The target is 5-carboxymethyl-2-hydroxymuconate isomerase from Micromonosporaceae.

Target sequence: MPQIVVSYSADLEAHLDRAGFARKLHESASPMINAKLQDFKTRFLPIGEYVIGTGEESDRLLHVDFGLLDGRTEEIRERVGELVLELLRESLAEDAPPPVHITVEVREMHRGSFRKHITG

Starting minibinder sequence: GFEQQFRSLLDRFIENNARKARSDHAESPAERAAEEAADEAELRGLLVEVERLQRQARAEGDEKALKDLRDLEAMMRDALLDD

Backbone model:
């Protein structure tokens, strides 16, 4: 049940292929972590106010928190991190105003307390 | 070493998962059943290899390798229960 949160400097919106990123990530990660495509949930959070370092530069951020249920190997978590970073670089337009600080964290979610329900 | 064998088994497991995802597409029922049976047989073979490596890691006292292989075994067993 991967829970994926993409936080980005709001003015990157025109420079980030969000739908393409999500589709490619879900398709590539599904066999890697053995999760069904419908179990992936990616959300996008534009950030209007943030500070990087001293706050004196016009730096931008792009951060992904990739949550996945515990029980995968360390190697799989490392490969997921690498995949996410590569897809972020591919999804960010070359004309995006530099610098953009691109970061990724892969976080284990507690399996025993996770709950899911789909209405309808 | 254990790392190289572990990564090889992991790569084969991931490829097995990728083939299973593909077999859910536009193929005949008979072809899908045959592919599913072959994928399951391969996965059971990989699991035997993982269990053998666990015995070797235990005999050598390699606790990191043993943990990695136990995690991989658990993932493989979960995949075998997947309908």

All structures and outcomes described here are predictions of a structural model and have not been verified by experiment.

## Variant 1: A18→I

A18→I may render the binder less potent at binding the target than the starting design. In the binder's first helix, A18 rests against target P31. Isoleucine keeps that contact without adding another, while the neighboring binder residue N17 loses its contact with target N34. The larger, branched side chain probably fits less comfortably against the proline ring and disturbs the packing beside it. The starting design remains the incumbent.

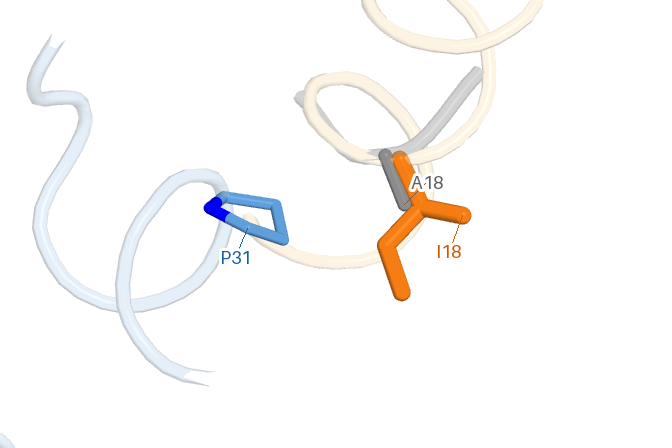
A18→I beside target P31, with the old side chain in gray, the new one in orange and target residues in blue. Each close-up shows one of several predicted models, with close polar atoms joined by dashes; a bond that most other predictions lack is treated as absent in the text.

## Variant 2: R7→K

For the interaction with the target, R7→K is predicted to be favorable. R7, in helix 1, forms a salt bridge with target E75. Lysine retains the positive charge but only grazes target E75 and R79. The contacts do not explain the gain, although they suggest that this salt bridge is dispensable. The variant becomes the incumbent.

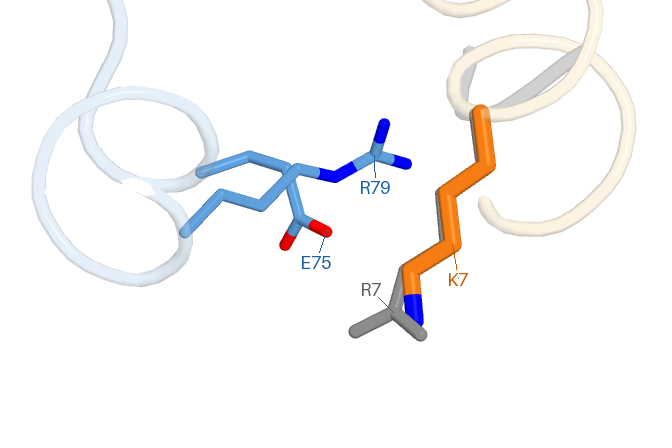
R7→K with target E75 and R79.

## Variant 3: D11→Q

D11→Q appears detrimental to predicted binding. D11, one turn further along helix 1, forms a salt bridge with target R79. Glutamine still reaches the arginine, but through a hydrogen bond from a neutral amide. The loss of charge complementarity is the likely cost, and D11 is retained.

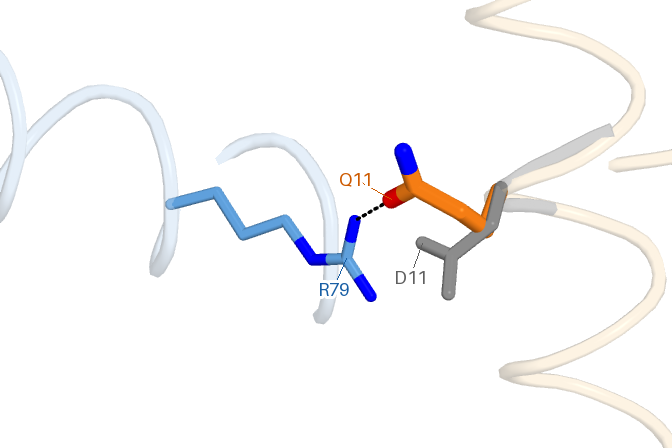
D11→Q with target R79.

## Variant 4: M75→Q

M75→Q may leave the binder far less potent than the incumbent. M75 extends from helix 3 to lie against target R72 and I76. With glutamine, the model cannot place the binder reliably, so no new contacts can be assigned. The two side chains are of similar length, which points to polarity as the problem: an amide is costly to bury against isoleucine, whereas a flexible thioether suits such a surface. M75 stays.

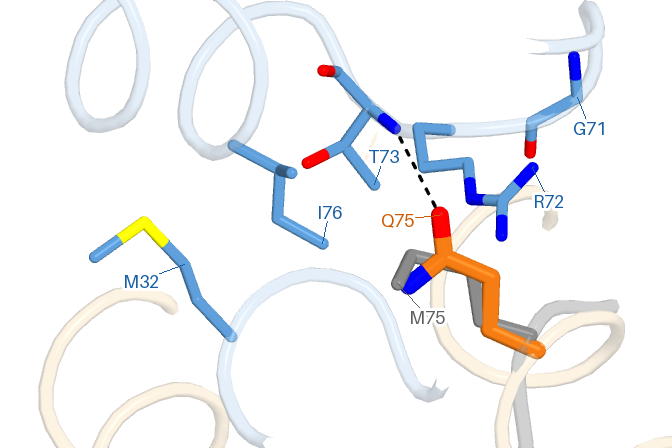
M75→Q among target M32, G71, R72, T73 and I76.

## Variant 5: K7→Q and D71→E

Together, K7→Q and D71→E are predicted to be strongly unfavorable. In the incumbent, K7 lightly contacts target E75 and R79, and D71 in helix 3 sits against target T73. The variant has no dependable binding geometry. One substitution removes a positive charge near target E75 and the other lengthens an acidic side chain at the interface, but their effects cannot be separated. Neither is kept.

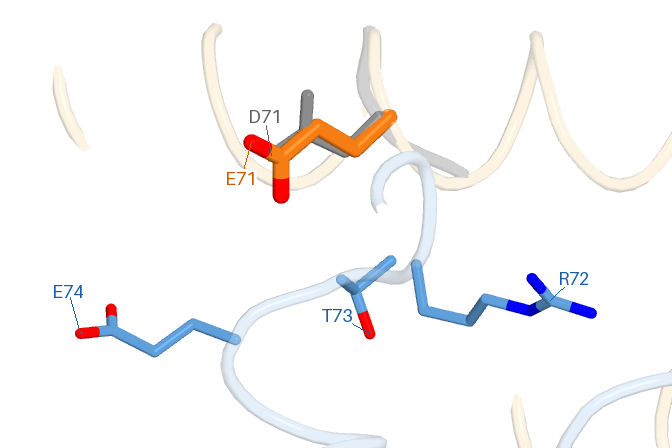
D71→E with target R72, T73 and E74.

## Variant 6: D11→L

D11→L appears highly detrimental to binding in the model. The salt bridge from D11 to target R79 is no longer possible, and the position of the whole binder becomes uncertain. Leucine offers the guanidinium group neither a charge nor a hydrogen-bond acceptor. The order of aspartate, then glutamine, then leucine suggests that R79 needs a polar partner, preferably an anionic one. The incumbent is unchanged.

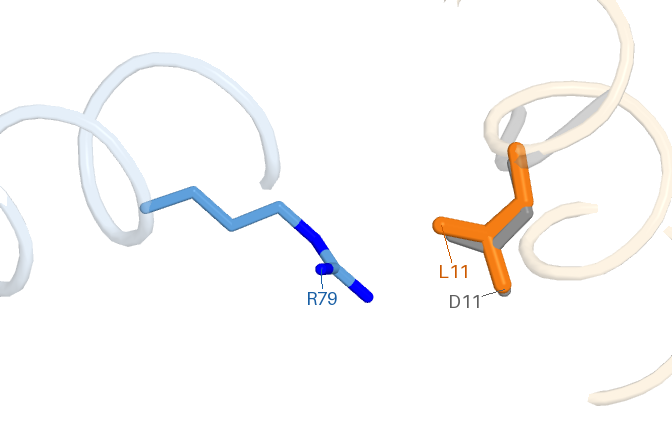
D11→L with target R79.

## Variant 7: D11→W and N17→W

Combining D11→W with N17→W may make the binder much less potent. Besides the D11 salt bridge to target R79, this removes the amide of N17, which hydrogen-bonds to the backbone of target P31 and lies against P31 and N34. No reliable complex is predicted. Two bulky indoles on helix 1 are probably hard to accommodate, but losing D11 is already damaging by itself, so the effect of N17→W is unresolved. Both are discarded.

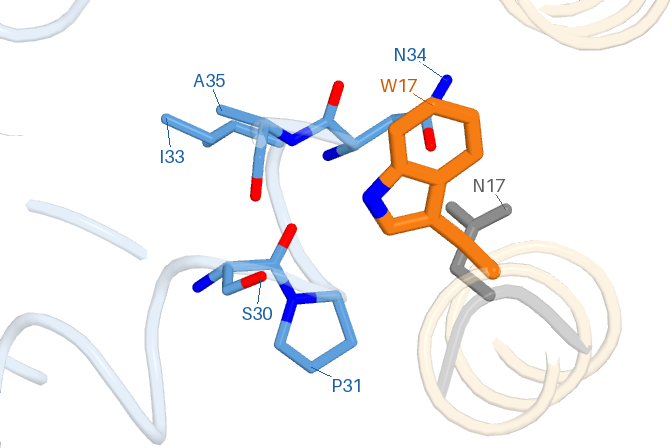
N17→W, with the variant superimposed on the earlier design's pose, near target S30, P31, I33, N34 and A35.

## Variant 8: D68→E

The predicted effect of D68→E on target binding is favorable. D68, in helix 3, makes only marginal contact with target T73. Glutamate, longer by one methylene, settles against target T73 and E74 and hydrogen-bonds to the backbone of E74 and E75. These two residues begin a target helix, where exposed backbone NH groups are natural partners for a carboxylate. That interaction apparently outweighs the proximity of the negatively charged E74 side chain. E68 is carried forward.

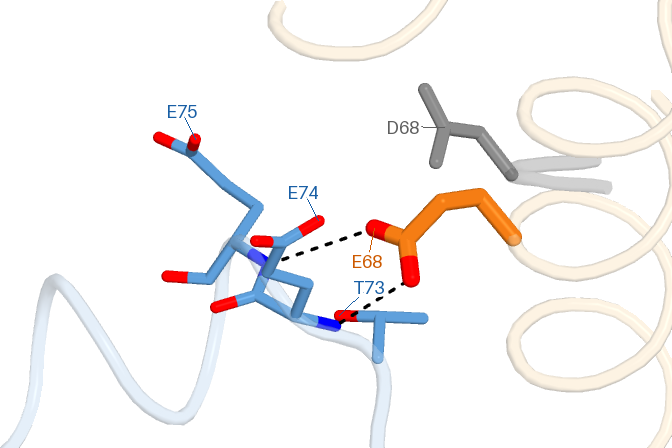
D68→E with target T73, E74 and E75.

## Variant 9: A21→N and A74→G

A21→N with A74→G appears beneficial to predicted binding. Neither alanine makes a persistent contact with the target. N21 adds a hydrogen bond to target S30, extending the polar contacts of helix 1, while G74 in helix 3 still has no lasting partner on the target. The new bond is a plausible source of the gain, but an indirect contribution from glycine cannot be excluded. Both substitutions enter the incumbent.

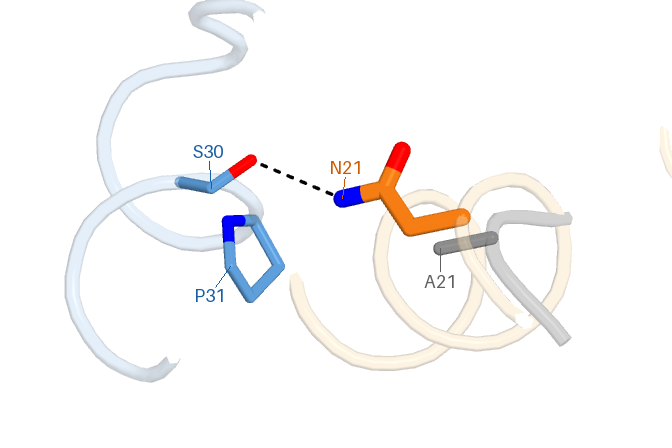
A21→N with target S30 and P31.

## Variant 10: L10→I

L10→I may render the binder more potent than the incumbent. At this helix 1 position, leucine and isoleucine both lie against target E75 and I76. Nearby, binder F6 loses contact with target E75, and binder I14 with target I76. The β-branched isomer may fit the surface better, but the contacts themselves do not account for the improvement. I10 is adopted.

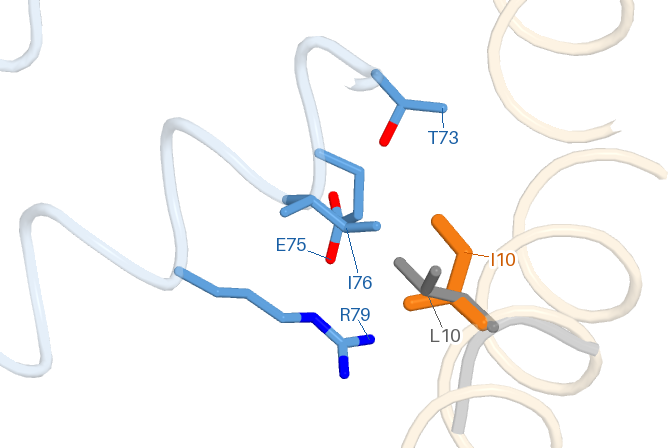
L10→I among target T73, E75, I76 and R79.

## Variant 11: E36→K

E36→K has essentially no predicted effect on the interaction. The position belongs to helix 2, and neither side chain engages the target consistently. Even a charge reversal seems to be tolerated this far from the interface. The incumbent keeps E36.

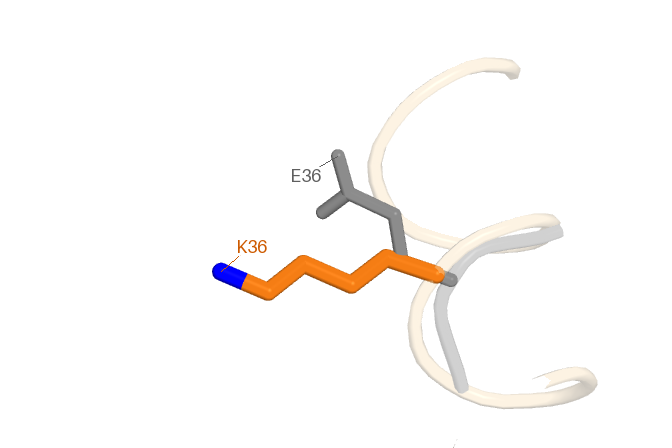
E36→K, with no target residue near enough to be drawn.

## Variant 12: Q56→E

Q56→E appears inconsequential for modelled binding. This helix 2 residue is also away from the target. Replacing its amide with a carboxylate adds a negative charge that finds no partner across the interface, and the substitution is not kept.

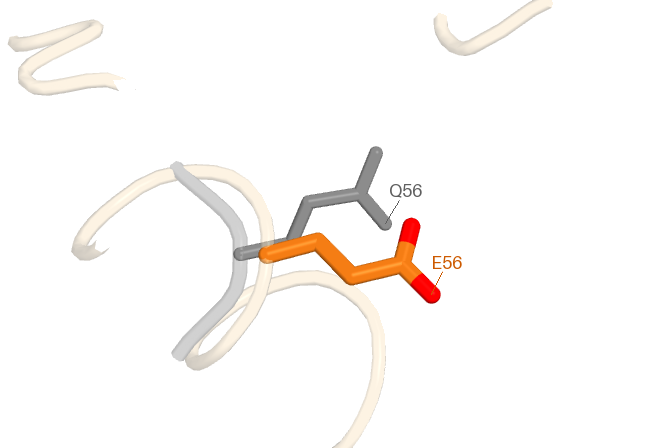
Q56→E, with no target residue in range of the view.

## Variant 13: H25→Q

H25→Q may leave the binder about as potent as the incumbent. H25 lies in the loop after helix 1, where neither histidine nor glutamine holds a contact with the target. Exchanging one polar residue for another here probably leaves the binding surface intact. H25 is retained.

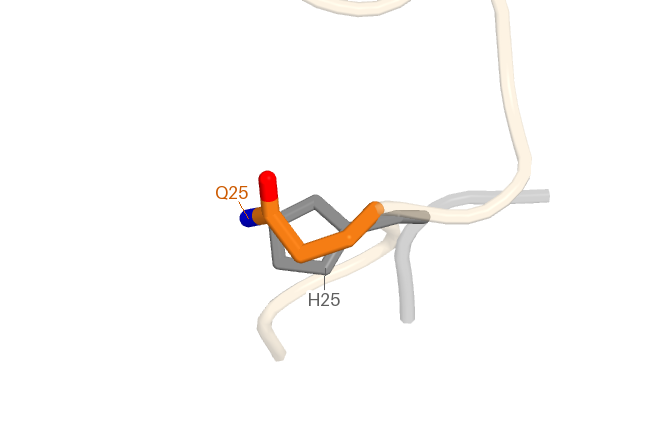
H25→Q, with no target residue close enough to show.

## Variant 14: D82→N

Toward the target, D82→N is predicted to be neutral. D82, at the end of helix 3, hydrogen-bonds to target N34. Asparagine gives up that bond and only brushes target K36. The bond therefore seems to contribute little, as is common for polar contacts near a chain terminus. The incumbent stands.

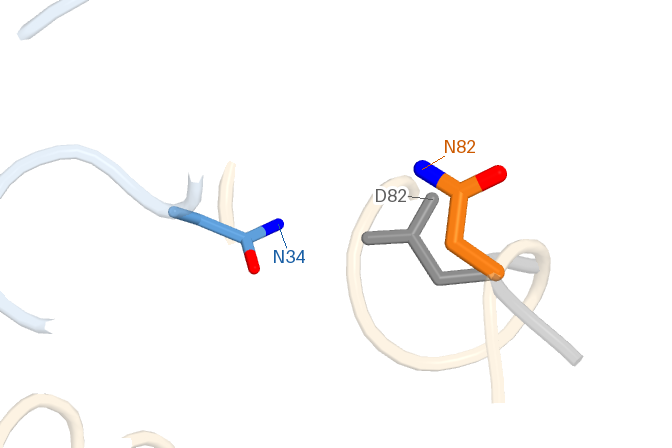
D82→N with target N34.

## Variant 15: F13→H

F13→H appears severely detrimental to predicted binding. F13, in helix 1, has only a glancing contact with target N34, and histidine makes no lasting contact. In addition, binder M75 loses its contact with target I33. The penalty is out of proportion to the direct role of F13, suggesting that its hydrophobic ring supports the binder's own packing and helps position M75. A smaller, more polar imidazole would do this less well. F13 stays.

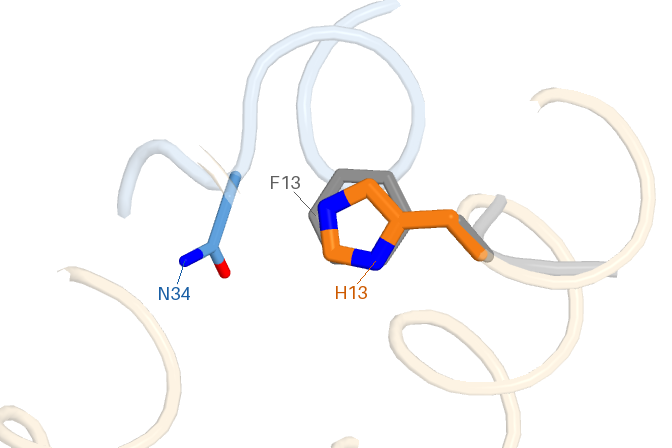
F13→H with target N34.

## Variant 16: K20→R and D71→L

K20→R with D71→L may give a binder of much the same potency as the incumbent. K20 in helix 1 has no persistent target contact, while arginine just reaches target N34. D71 lies against target G71 and T73, and leucine extends this contact to R72. However, binder N21 loses its hydrogen bond to target S30, and binder E68 loses its bond to the backbone of target E75. The gains and losses may offset each other. Neither substitution is adopted.

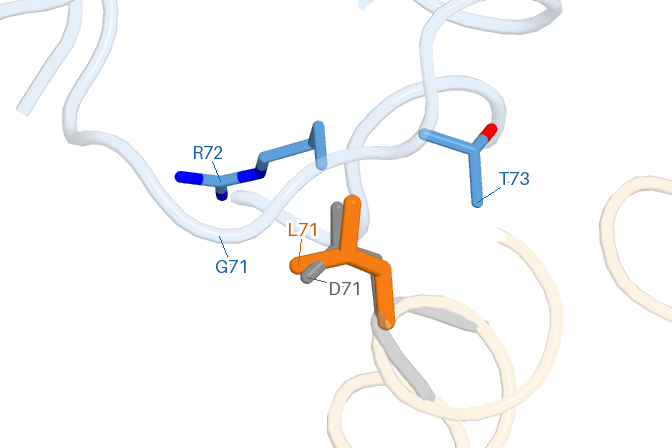
D71→L with target G71, R72 and T73.

## Variant 17: E3→M and D71→L

The pairing of E3→M with D71→L is predicted to be very unfavorable. E3, near the start of helix 1, has no regular contact with the target, whereas D71 touches target G71 and T73. The model finds no trustworthy placement for the variant. Because L71 is tolerated alongside R20, suspicion falls on M3 or on this particular combination, but neither substitution is tested alone and the contacts offer no explanation. The incumbent is retained.

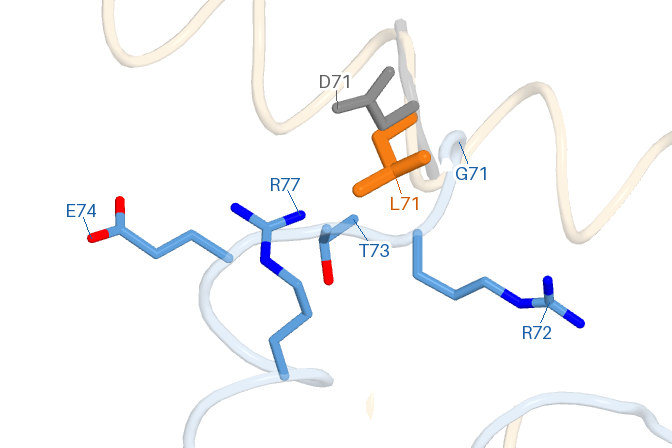
D71→L, with the variant superimposed on the earlier design's pose, near target G71, R72, T73, E74 and R77.

## Final design

The best design overall is the product of variant 10, carrying R7→K, L10→I, A21→N, D68→E and A74→G. It is predicted to bind far better than the starting design, and its interface is modelled with confidence.

Final sequence: GFEQQFKSLIDRFIENNARKNRSDHAESPAERAAEEAADEAELRGLLVEVERLQRQARAEGDEKALKELRDLEGMMRDALLDD

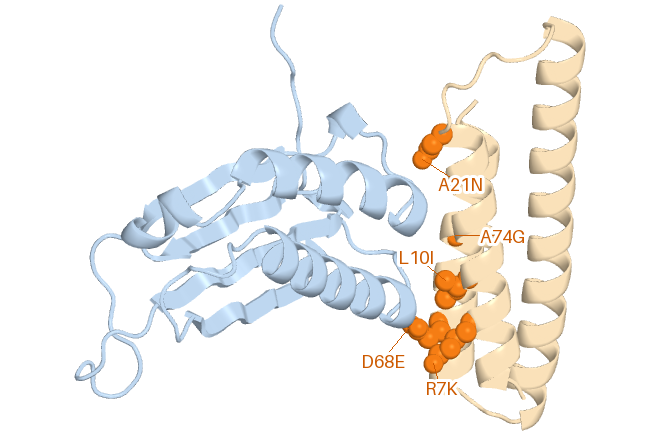
The final complex, with the target in pale blue, the binder in pale orange and the side chains that differ from the start as orange spheres.

## What the predictions favor

The predictions favor a binder whose first and third helices cover two target segments, S30–N34 and G71–R79. The hydrophobic contacts come from binder I10 against target E75 and I76, I14 against P31 and M32, M75 against I33, R72 and I76, and F6 against T73. Isoleucine is preferred to leucine at position 10. Position 75 favors nonpolar methionine and position 13 phenylalanine, the latter probably as structural support. Position 18, facing target P31, does better with a small alanine than with isoleucine.

Among the polar contacts, the predictions favor aspartate at binder position 11 to pair with target R79, and glutamate at 68 to reach the backbone of target E74 and E75. Lysine is preferred to arginine at 7. Binder N17 and N21 supply hydrogen bonds to the target P31 backbone and to S30, although the benefit of N21 is seen only together with G74. Aspartate is retained at 71, against target G71 and T73, where replacements are tested only in pairs and bring no gain.

The changes to avoid are removing the charge at binder position 11, especially for a hydrophobic residue, introducing more polar side chains at 13 or 75, and adding bulk at 18. The substitutions tried at 25, 36, 56 and 82 make little difference to predicted binding.